# Side-chain replacements in a minibinder against a Thorarchaeota flavin oxidoreductase

The binder covers a surface built mostly from loops, where exposed charges lie among patches of nonpolar and aromatic side chains. This surface belongs to an NADH:flavin oxidoreductase/NADH oxidase N-terminal domain-containing protein from Candidatus Thorarchaeota. All structures and effects on binding are computed predictions, not measurements.

Target sequence: MVDFSEPIDIAGLEVKNRFVMPPMVRSLASEDGSVTDAVIQHYEDRSRGQVGLIIVEAAAIAWEHRIGMKNIGIHDDRLIPGLKRLADGIKAHGARAFIQINHSGSKTHFNTRYVGPSNIPVVKHKIPEPLSLEEIYDITQKFVDATRRAMEAGFDGVEIHGAHYYLLSEFLSGYTNRRNDEYGGTTKKKAKFSVEVIRAIRRELGDYPLIFRMNGVENVENGITIDEGIEIAKIIEHAGIDVLHISCVVDSTFNPGLPPVFDKESQPDFLKDYPYDSCIPIAGKIRPHVSVPVIGVGEVRDAILVKKVERDNMCDMLGIGRGLLADPYFIQKILEGHEEDIIPWKE

Starting binder, 89 residues: MKKEEYKYTFDLKDPNYYVDADADVFDYGNRKIFAFILSLKDKDGKILDEFFYVYELDAEGKIHLKNEDILYNDKEIDRVAKELLRLLM

Backbone model:
């Protein structure tokens, strides 16, 4: 049995409990990617609420490939002072501070040149241009530079975004990756870009803590099956990450209209004991195959499901998303036995 | 699965701006998915921002907002999304 109230060591860092605020974009940054007082207040409030680990929302490694208009940027050294204020604010209230670093690929609101592994869109009418080998090399360096900036700003580590059909996720997925070169085909080749990013960071920045976030299952024709998700997780662990964060595409919430393989009634049996679209049972399937800590996430709204995840031993750390947006003190209320006082997320 | 596509334009309180909406409705039989791209435009038609909303109408007739990794904080755009949902339900 796991107890999420207990501390955990990740990459030599003590985390005071096993609850995680996963990255969620709130569009509170300035139009040039600078951290604002609103960004800082948002994350400070959640740190005051006693969550053990905060992963700051997707920060753009290349400004032209940001998700949206008011994205946090990490693409330029001028952004480091604001990022330092944010990291300091989080750490002052006891949470460990990570930041998710991202390249949106074809899933962007503002780039007129969409890129990806192949010319397969995930957003209607946003047809990506396949990346050249030179562009893959250049983007790998941008991930390294972004990680250096996070380290200089005082973040305890980064999360590399390999999920949700952003760029690295597009390379991992058989739905989007139709390449015939060294970056497509087999699972190992589809993972090559992600492995190169991880290894480049390790060469430049040593043992700086790294989380990798991946889809463990994609309910999409030619998407990631659970067997392939396990294989990817092993490849990524071998490349040298410290923590694995398991996301998924089970329902069409992120990419409606993609061709699903199953529905709620026909879903694999191992998913059925949890809310539909929860990634927690997928984390549970992957966890026995890796040695690093595993973060699970999805549809955790109350203490009842928290206790179920503990009993089922599904993950080492538990992400609370919308619950923390609704109630900054969600975790403190769990830890103190005041679960009835949690402010619910309203649909 | 059946897919229907719709286009709407919504006025905003400031008449210098409006929203063009592109809506896809996916009917899976036992539920529907409503996927909106809301393009905020100035009077010259320049896109200033875009907002993505995904709603589910489940088998019990309940509405769920399905967005998870991007959760907007714009009251007027939220109202446009809800108005569009009402038009298409």
């Amino acid at each position: 049995m796991v107890d999420f109230s207990e501390p955990i060591d990740i990459a030599g860092l003590e985390v005071k409990n096993r609850f995680v605020m996963p990255p969620m974009v709130r569009s509170l940054a300035s139009e040039d990617g600078s951290v604002t007082d609103a960004v800082i207040q948002h994350y400070e409030d959640r740190s005051r609420g006693q969550v053990g680990l905060i992963i700051v929302e997707a920060a753009a490694i290349a400004w032209e490939h940001r998700i949206g208009m008011k994205n946090i940027g990490i693409h330029d050294d001028r952004l480091i002072p604001g990022l330092k204020r944010l990291a300091d604010g989080i750490k002052a209230h006891g949470a460990r501070a990570f930041i998710q670093i991202n390249h949106s690929g074809s899933k962007t609101h503002f780039n007129t040149r969409y890129v990806g592994p192949s010319n397969i869109p995930v957003v209607k009418h946003k047809i990506p241009e396949p990346l050249s080998l030179e562009e893959i090399y250049d983007i790998t360096q941008k991930f390294v530079d972004a990680t250096r900036r996070a380290m200089e700003a005082g973040f305890d580590g980064v999360e590399i975004h390999g999920a949700h059909y952003y760029l690295l996720s597009e390379f991992l997925s058989g739905y989007t990756n139709r390449r015939n070169d060294e970056y497509g085909g087999t699972t190992k080749k589809k993972a090559k870009f992600s492995v190169e990013v991880i290894r480049a960071i390790r060469r430049e920045l040593g043992d700086y803590p790294l989380i990798f976030r991946m889809n463990g299952v994609e309910n999409v024709e030619n998407g990631i099956t659970i067997d392939e998700g396990i294989e990817i997780a092993k490849i990524i662990e071998h490349a040298g990450i410290d923590v694995l964060h398991i996301s998924c595409v089970v329902d069409s919430t992120f990419n409606p209209g993609l061709p699903p393989v199953f529905d709620k009634e026909s879903q694999p049996d191992f998913l059925k004991d949890y809310p539909y679209d929860s990634c927690i049972p997928i984390a549970g399937k992957i966890r026995p195959h890796v040695s690093v800590p595993v973060i699970g996430v999805g549809e955790v709204r109350d203490a009842i499901l928290v206790k179920k995840v503990e009993r089922d031993n599904m993950c080492d750390m538990l992400g609370i998303g919308r619950g923390l947006l609704a109630d900054p003190y969600f975790i403190q209320k769990i830890l103190e036995g005041h679960e009835e006082d949690i402010i619910p997320w309203k649909e | 699965m059946k897919k229907e596509e719709y286009k709407y334009t919504f006025d905003l309180k400031d008449p210098n701006y409006y929203v063009d909406a592109d809506a896809d409705v996916f009917d899976y039989g036992n539920r529907k998915i409503f996927a909106f791209i809301l393009s905020l435009k100035d009077k010259d038609g320049k896109i200033l921002d875009e907002f993505f909303y995904v709603y589910e109408l489940d088998a019990e007739g309940k509405i769920h907002l399905k967005n998870e990794d991007i959760l907007y904080n714009d009251k007027e755009i939220d109202r446009v999304a809800k108005e569009l949902l009402r038009l298409l339900m």

Initially, the binder's strands lie against target H109, V123 and P256, and their acidic side chains pair with target K124 and K126. The binder loop containing D69 and L71 hydrogen-bonds to the backbone of target V25. Each step modifies the best design so far, the incumbent, and is compared with it.

Step 1. Swapped into the starting design, D69->R is predicted to impair binding. The aspartate packs against target H164 and F254 and hydrogen-bonds to Y166. Arginine bonds instead to target H164 and the C248 backbone, and the binder shifts, suggesting that the longer, positive side chain does not fit the original arrangement.

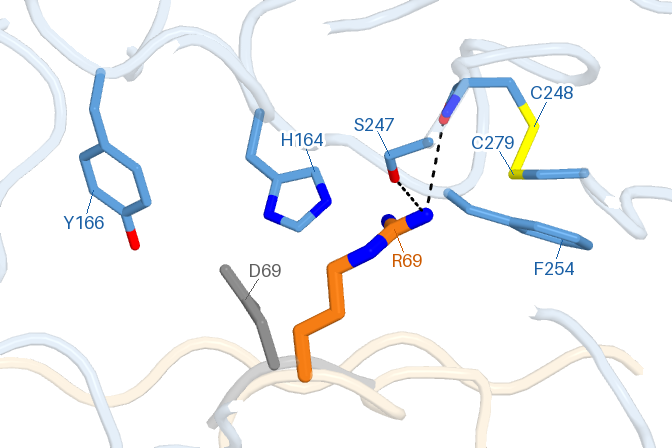
D69->R, with the old side chain gray, the new one orange, and target residues including H164, Y166, C248 and F254 blue. Here and below, any dashes link polar atoms that lie close in one sampled model; the text goes by what most predictions agree on, which may be fewer bonds.

Step 2. The expected effect of L71->E on affinity is beneficial, and this design becomes the incumbent. The loop leucine rests against target R322, L325 and W345, whereas glutamate lies along R26 and makes a backbone hydrogen bond with S27. Binder H64 also gains a hydrogen bond to target E347. These new contacts may outweigh the lost packing.

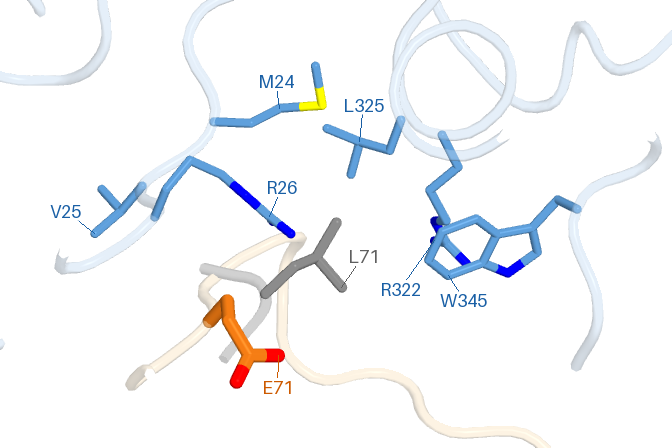
L71->E among target V25, R26, R322, L325 and W345.

Step 3. For K3->R + E71->F, the direction of predicted binding is upward, and both are carried forward. Binder position 3, on the first strand, remains a positive charge near target K124. Phenylalanine recovers the packing against target R322, L325 and W345 and adds M24. A ring filling this largely nonpolar patch is a plausible cause, although neither replacement is tested alone.

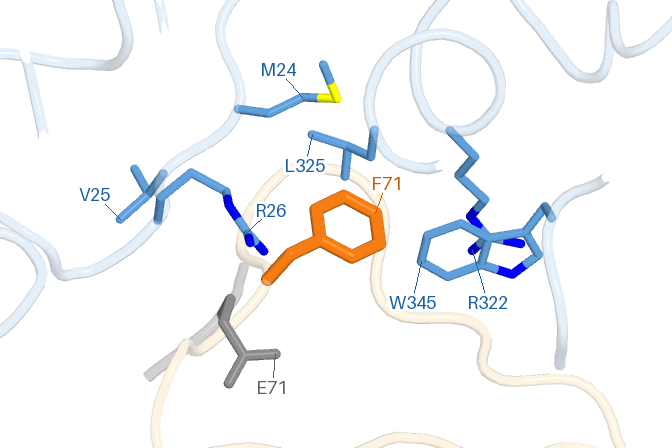
E71->F with target M24, R322, L325 and W345.

Step 4. Introduced into the incumbent, K7->L + A35->S leaves modelled binding about the same and is not kept. Neither residue at binder position 7 makes a lasting target contact. On the third strand, serine only grazes target P256, against which alanine packs, so that contact appears to matter little.

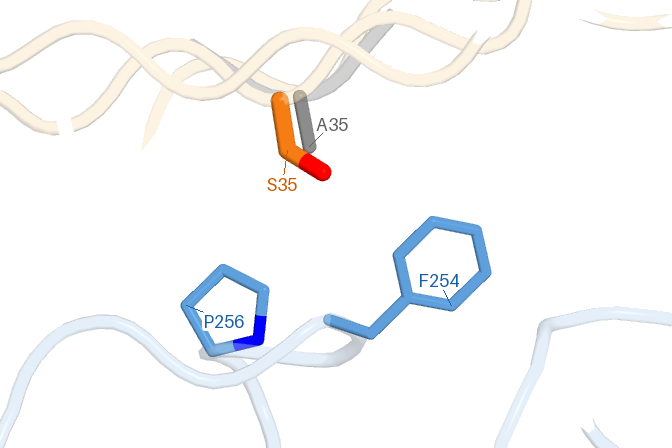
A35->S near target F254 and P256.

Step 5. The computed effect of N73->W on affinity is detrimental. The loop asparagine touches target L28, and tryptophan keeps that contact while adding R26. The contacts do not explain the loss, though a bulky ring may suit this loop less well than a small polar group.

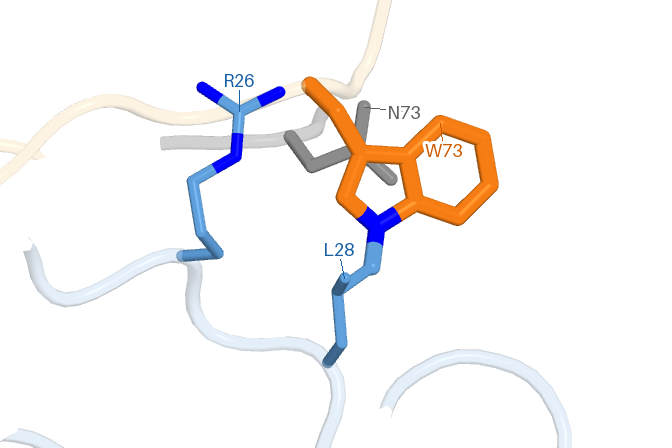
N73->W beside target R26 and L28.

Step 6. With A35->S alone, predicted binding shows no clear movement, and the incumbent stands. Binder residues 26, 35 and 54 all lose their packing against target P256, which again suggests that this proline contributes little.

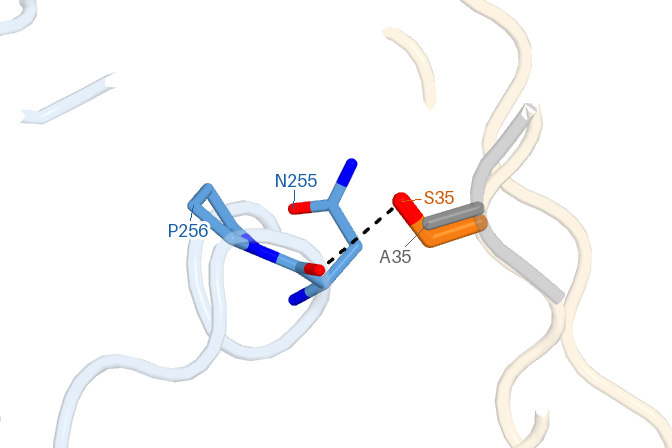
A35->S with target N255 and P256.

Step 7. Placed in the incumbent, E50->A + L65->D + K66->R weakens predicted binding. Alanine on the fourth strand still touches target H109 but cannot form the salt bridge to K126. Binder D65 loses a backbone hydrogen bond to target R322, and binder R66 gives up the lysine's salt bridge to target D251. Any of these losses could be responsible.

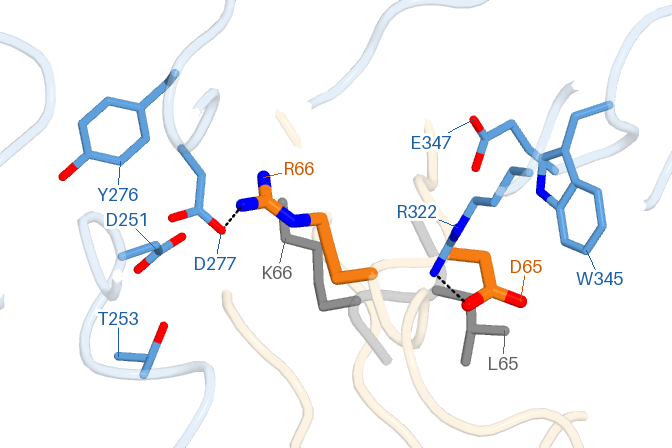
K66->R and L65->D amid target D251, T253, R322 and E347.

Step 8. The expected effect of L65->I + E68->I + F71->L on affinity is unfavorable. Binder I65 preserves the backbone bonds, and I68 still meets target F254 while removing a negative charge near target D277 and E299. Leucine at binder position 71 loses the ring's contacts with target M24 and R322. That reduced packing is a likely cost, but it is not isolated.

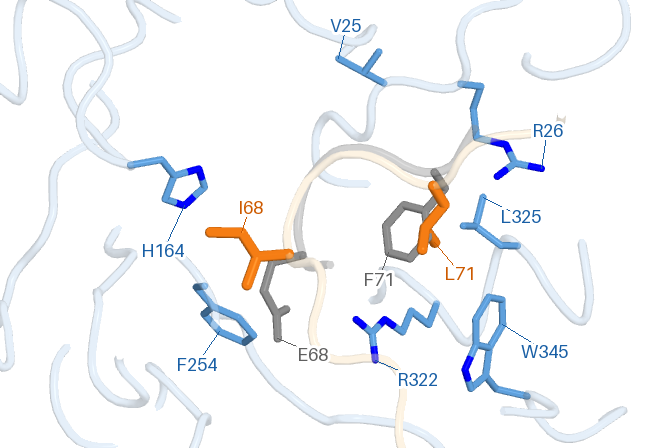
F71->L and E68->I with target F254, R322, L325 and W345.

Step 9. For K7->L alone, computed binding stays roughly level, and the replacement is not retained. Neither side chain engages the target steadily from this first-strand position, which probably explains the indifference to charge.

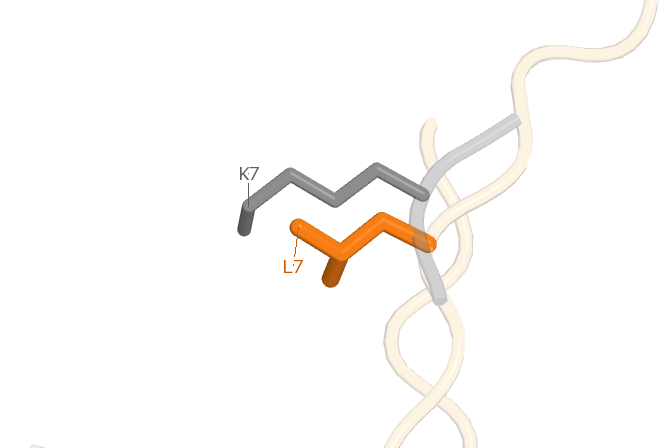
K7->L, with no target residue near enough to be drawn.

Step 10. Added to the incumbent, A35->S + D78->E does not appreciably alter predicted binding and is set aside. Serine here maintains the contact with target P256. Position 78, in the binder's helix, keeps its negative charge and has no stable target partner before or after.

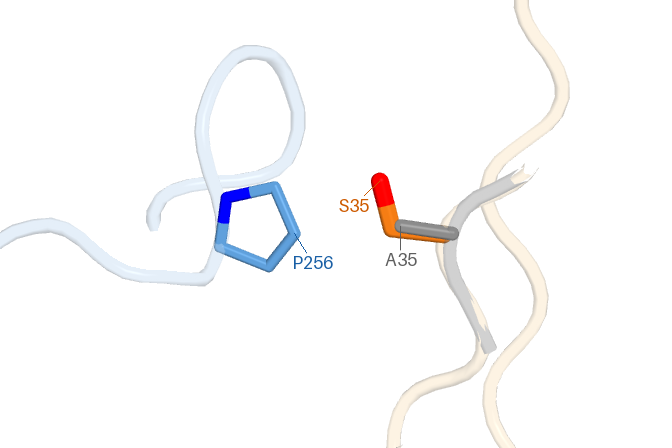
A35->S next to target P256.

Step 11. The modelled effect of R31->V on affinity is detrimental. The loop arginine forms a salt bridge with target D251, which the short, uncharged valine cannot replace. Binder F71 also loses its backbone bond to target R26, so the charge pair may help seat the wider interface.

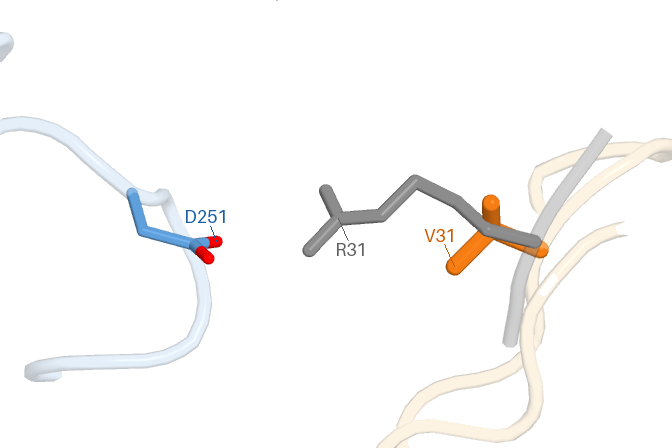
R31->V with target D251.

Step 12. With F52->P, predicted binding moves downward. Phenylalanine on the fourth strand rests on target V123, whereas proline touches H109, and binder D22 loses its salt bridge to target K124. Proline lacks both the aromatic surface and a backbone amide hydrogen, so it may distort the strand as well as reduce packing.

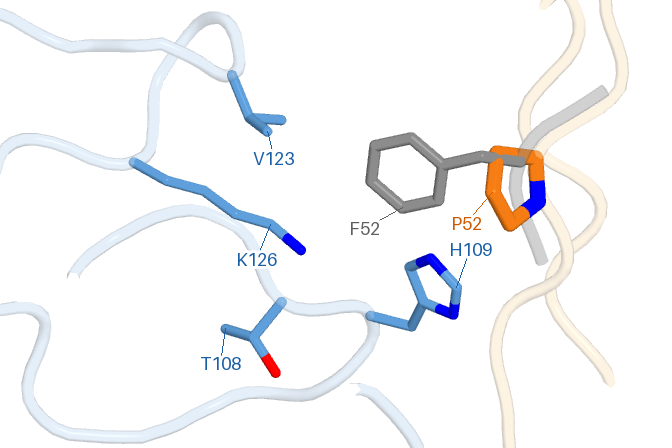
F52->P among target T108, H109, V123 and K126.

Step 13. Swapped into the incumbent, L65->K is expected to impair binding. Leucine on the fifth strand makes backbone hydrogen bonds to target R322 and E347, which lysine only brushes. The nonpolar side chain may serve to hold the backbone in place, since isoleucine keeps both bonds in step 8 and aspartate does not in step 7.

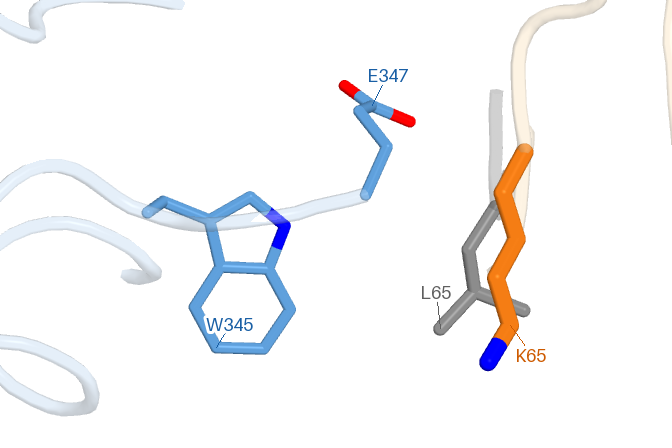
L65->K near target W345 and E347.

Step 14. The predicted effect of Y8->I + A35->S + D78->E on affinity is beneficial, and all three enter the incumbent. Binder positions 8 and 78 have no persistent target contact before or after, and serine loosens the contact with target P256. Comparison with step 10 points to Y8->I, at least in this combination. The contacts offer no explanation, though isoleucine may favor the first strand's conformation.

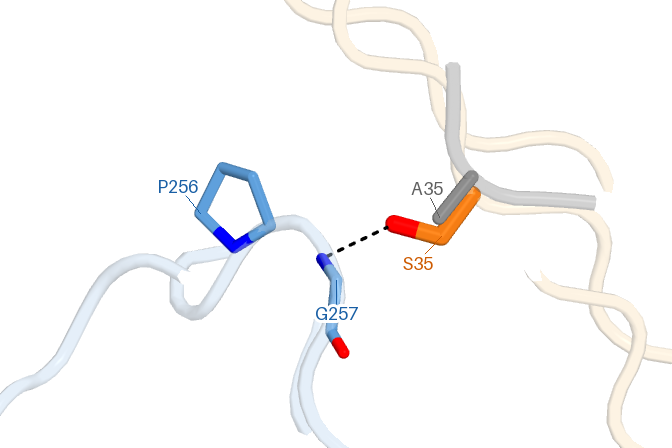
A35->S beside target P256 and G257.

Step 15. For E50->P + F71->Q, predicted binding falls steeply, and the binder can no longer be placed reliably. In the incumbent, E50 makes backbone bonds with target H109 and pairs with K126, while binder F71 covers the patch around target W345. Proline may disrupt the strand and glutamine may cover the patch poorly, but their shares cannot be separated.

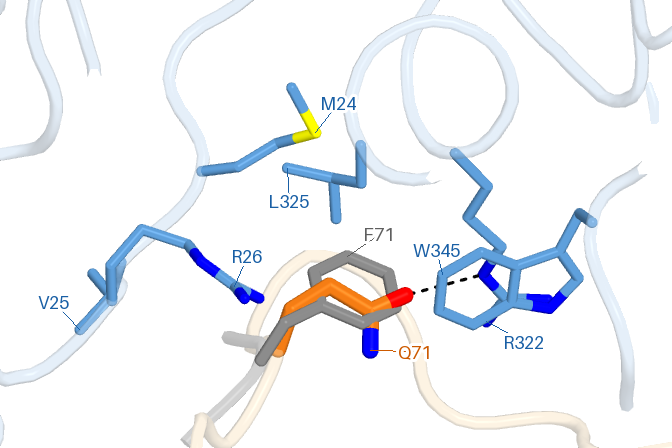
F71->Q with target M24, R322, L325 and W345.

Step 16. Introduced into the incumbent, H64->E + I70->D severely impairs modelled binding. Glutamate on the fifth strand gains a salt bridge to target R301 but sits near the acidic E299 and E347. In the loop, aspartate hydrogen-bonds to target H109 but loses isoleucine's packing against V25. Charge repulsion and the loss of nonpolar contact may both contribute.

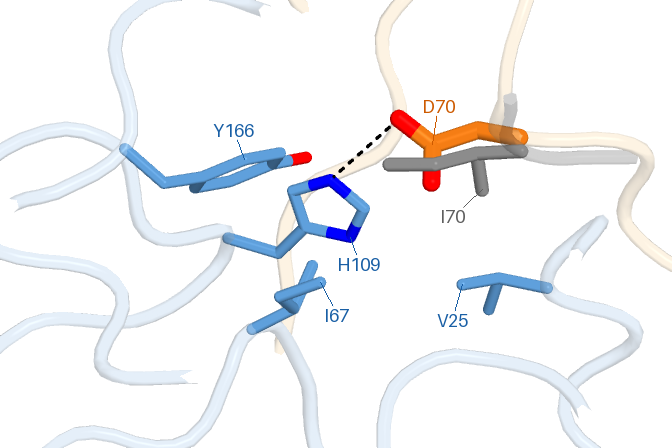
I70->D among target V25, I67, H109 and Y166.

The best design overall comes from step 14. It carries K3->R + Y8->I + A35->S + L71->F + D78->E and is predicted to bind far better than the start, with a confidently modelled interface.

Final sequence: MKREEYKITFDLKDPNYYVDADADVFDYGNRKIFSFILSLKDKDGKILDEFFYVYELDAEGKIHLKNEDIFYNDKEIERVAKELLRLLM

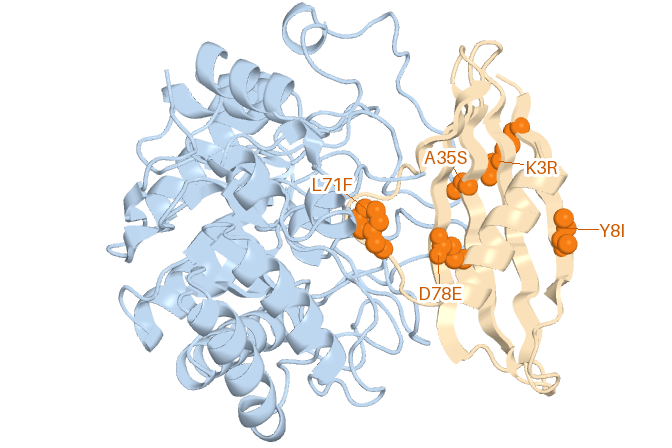
The final complex, with the target pale blue, the binder pale orange, and side chains that differ from the start as orange spheres.

The predictions favor a binder loop that pairs with the backbone of target V25 and presents aspartate at 69, probably a nonpolar residue at 70, and asparagine rather than tryptophan at 73. At binder position 71, the best designs place phenylalanine against target M24, R322, L325 and W345, although glutamate's advantage over leucine shows that hydrophobicity is not the whole explanation.

Around that loop, the predictions favor binder R31 opposite target D251, binder F52 against target V123, and leucine at 65. Combined replacements give more tentative support to an acidic residue at binder position 50 and lysine at 66. Isoleucine at 8 appears to help indirectly, while positions 7, 35 and 78 tolerate the replacements tried. The predictions disfavor proline in the fourth strand, charged residues at 65, arginine at 69, and acids introduced together at 64 and 70.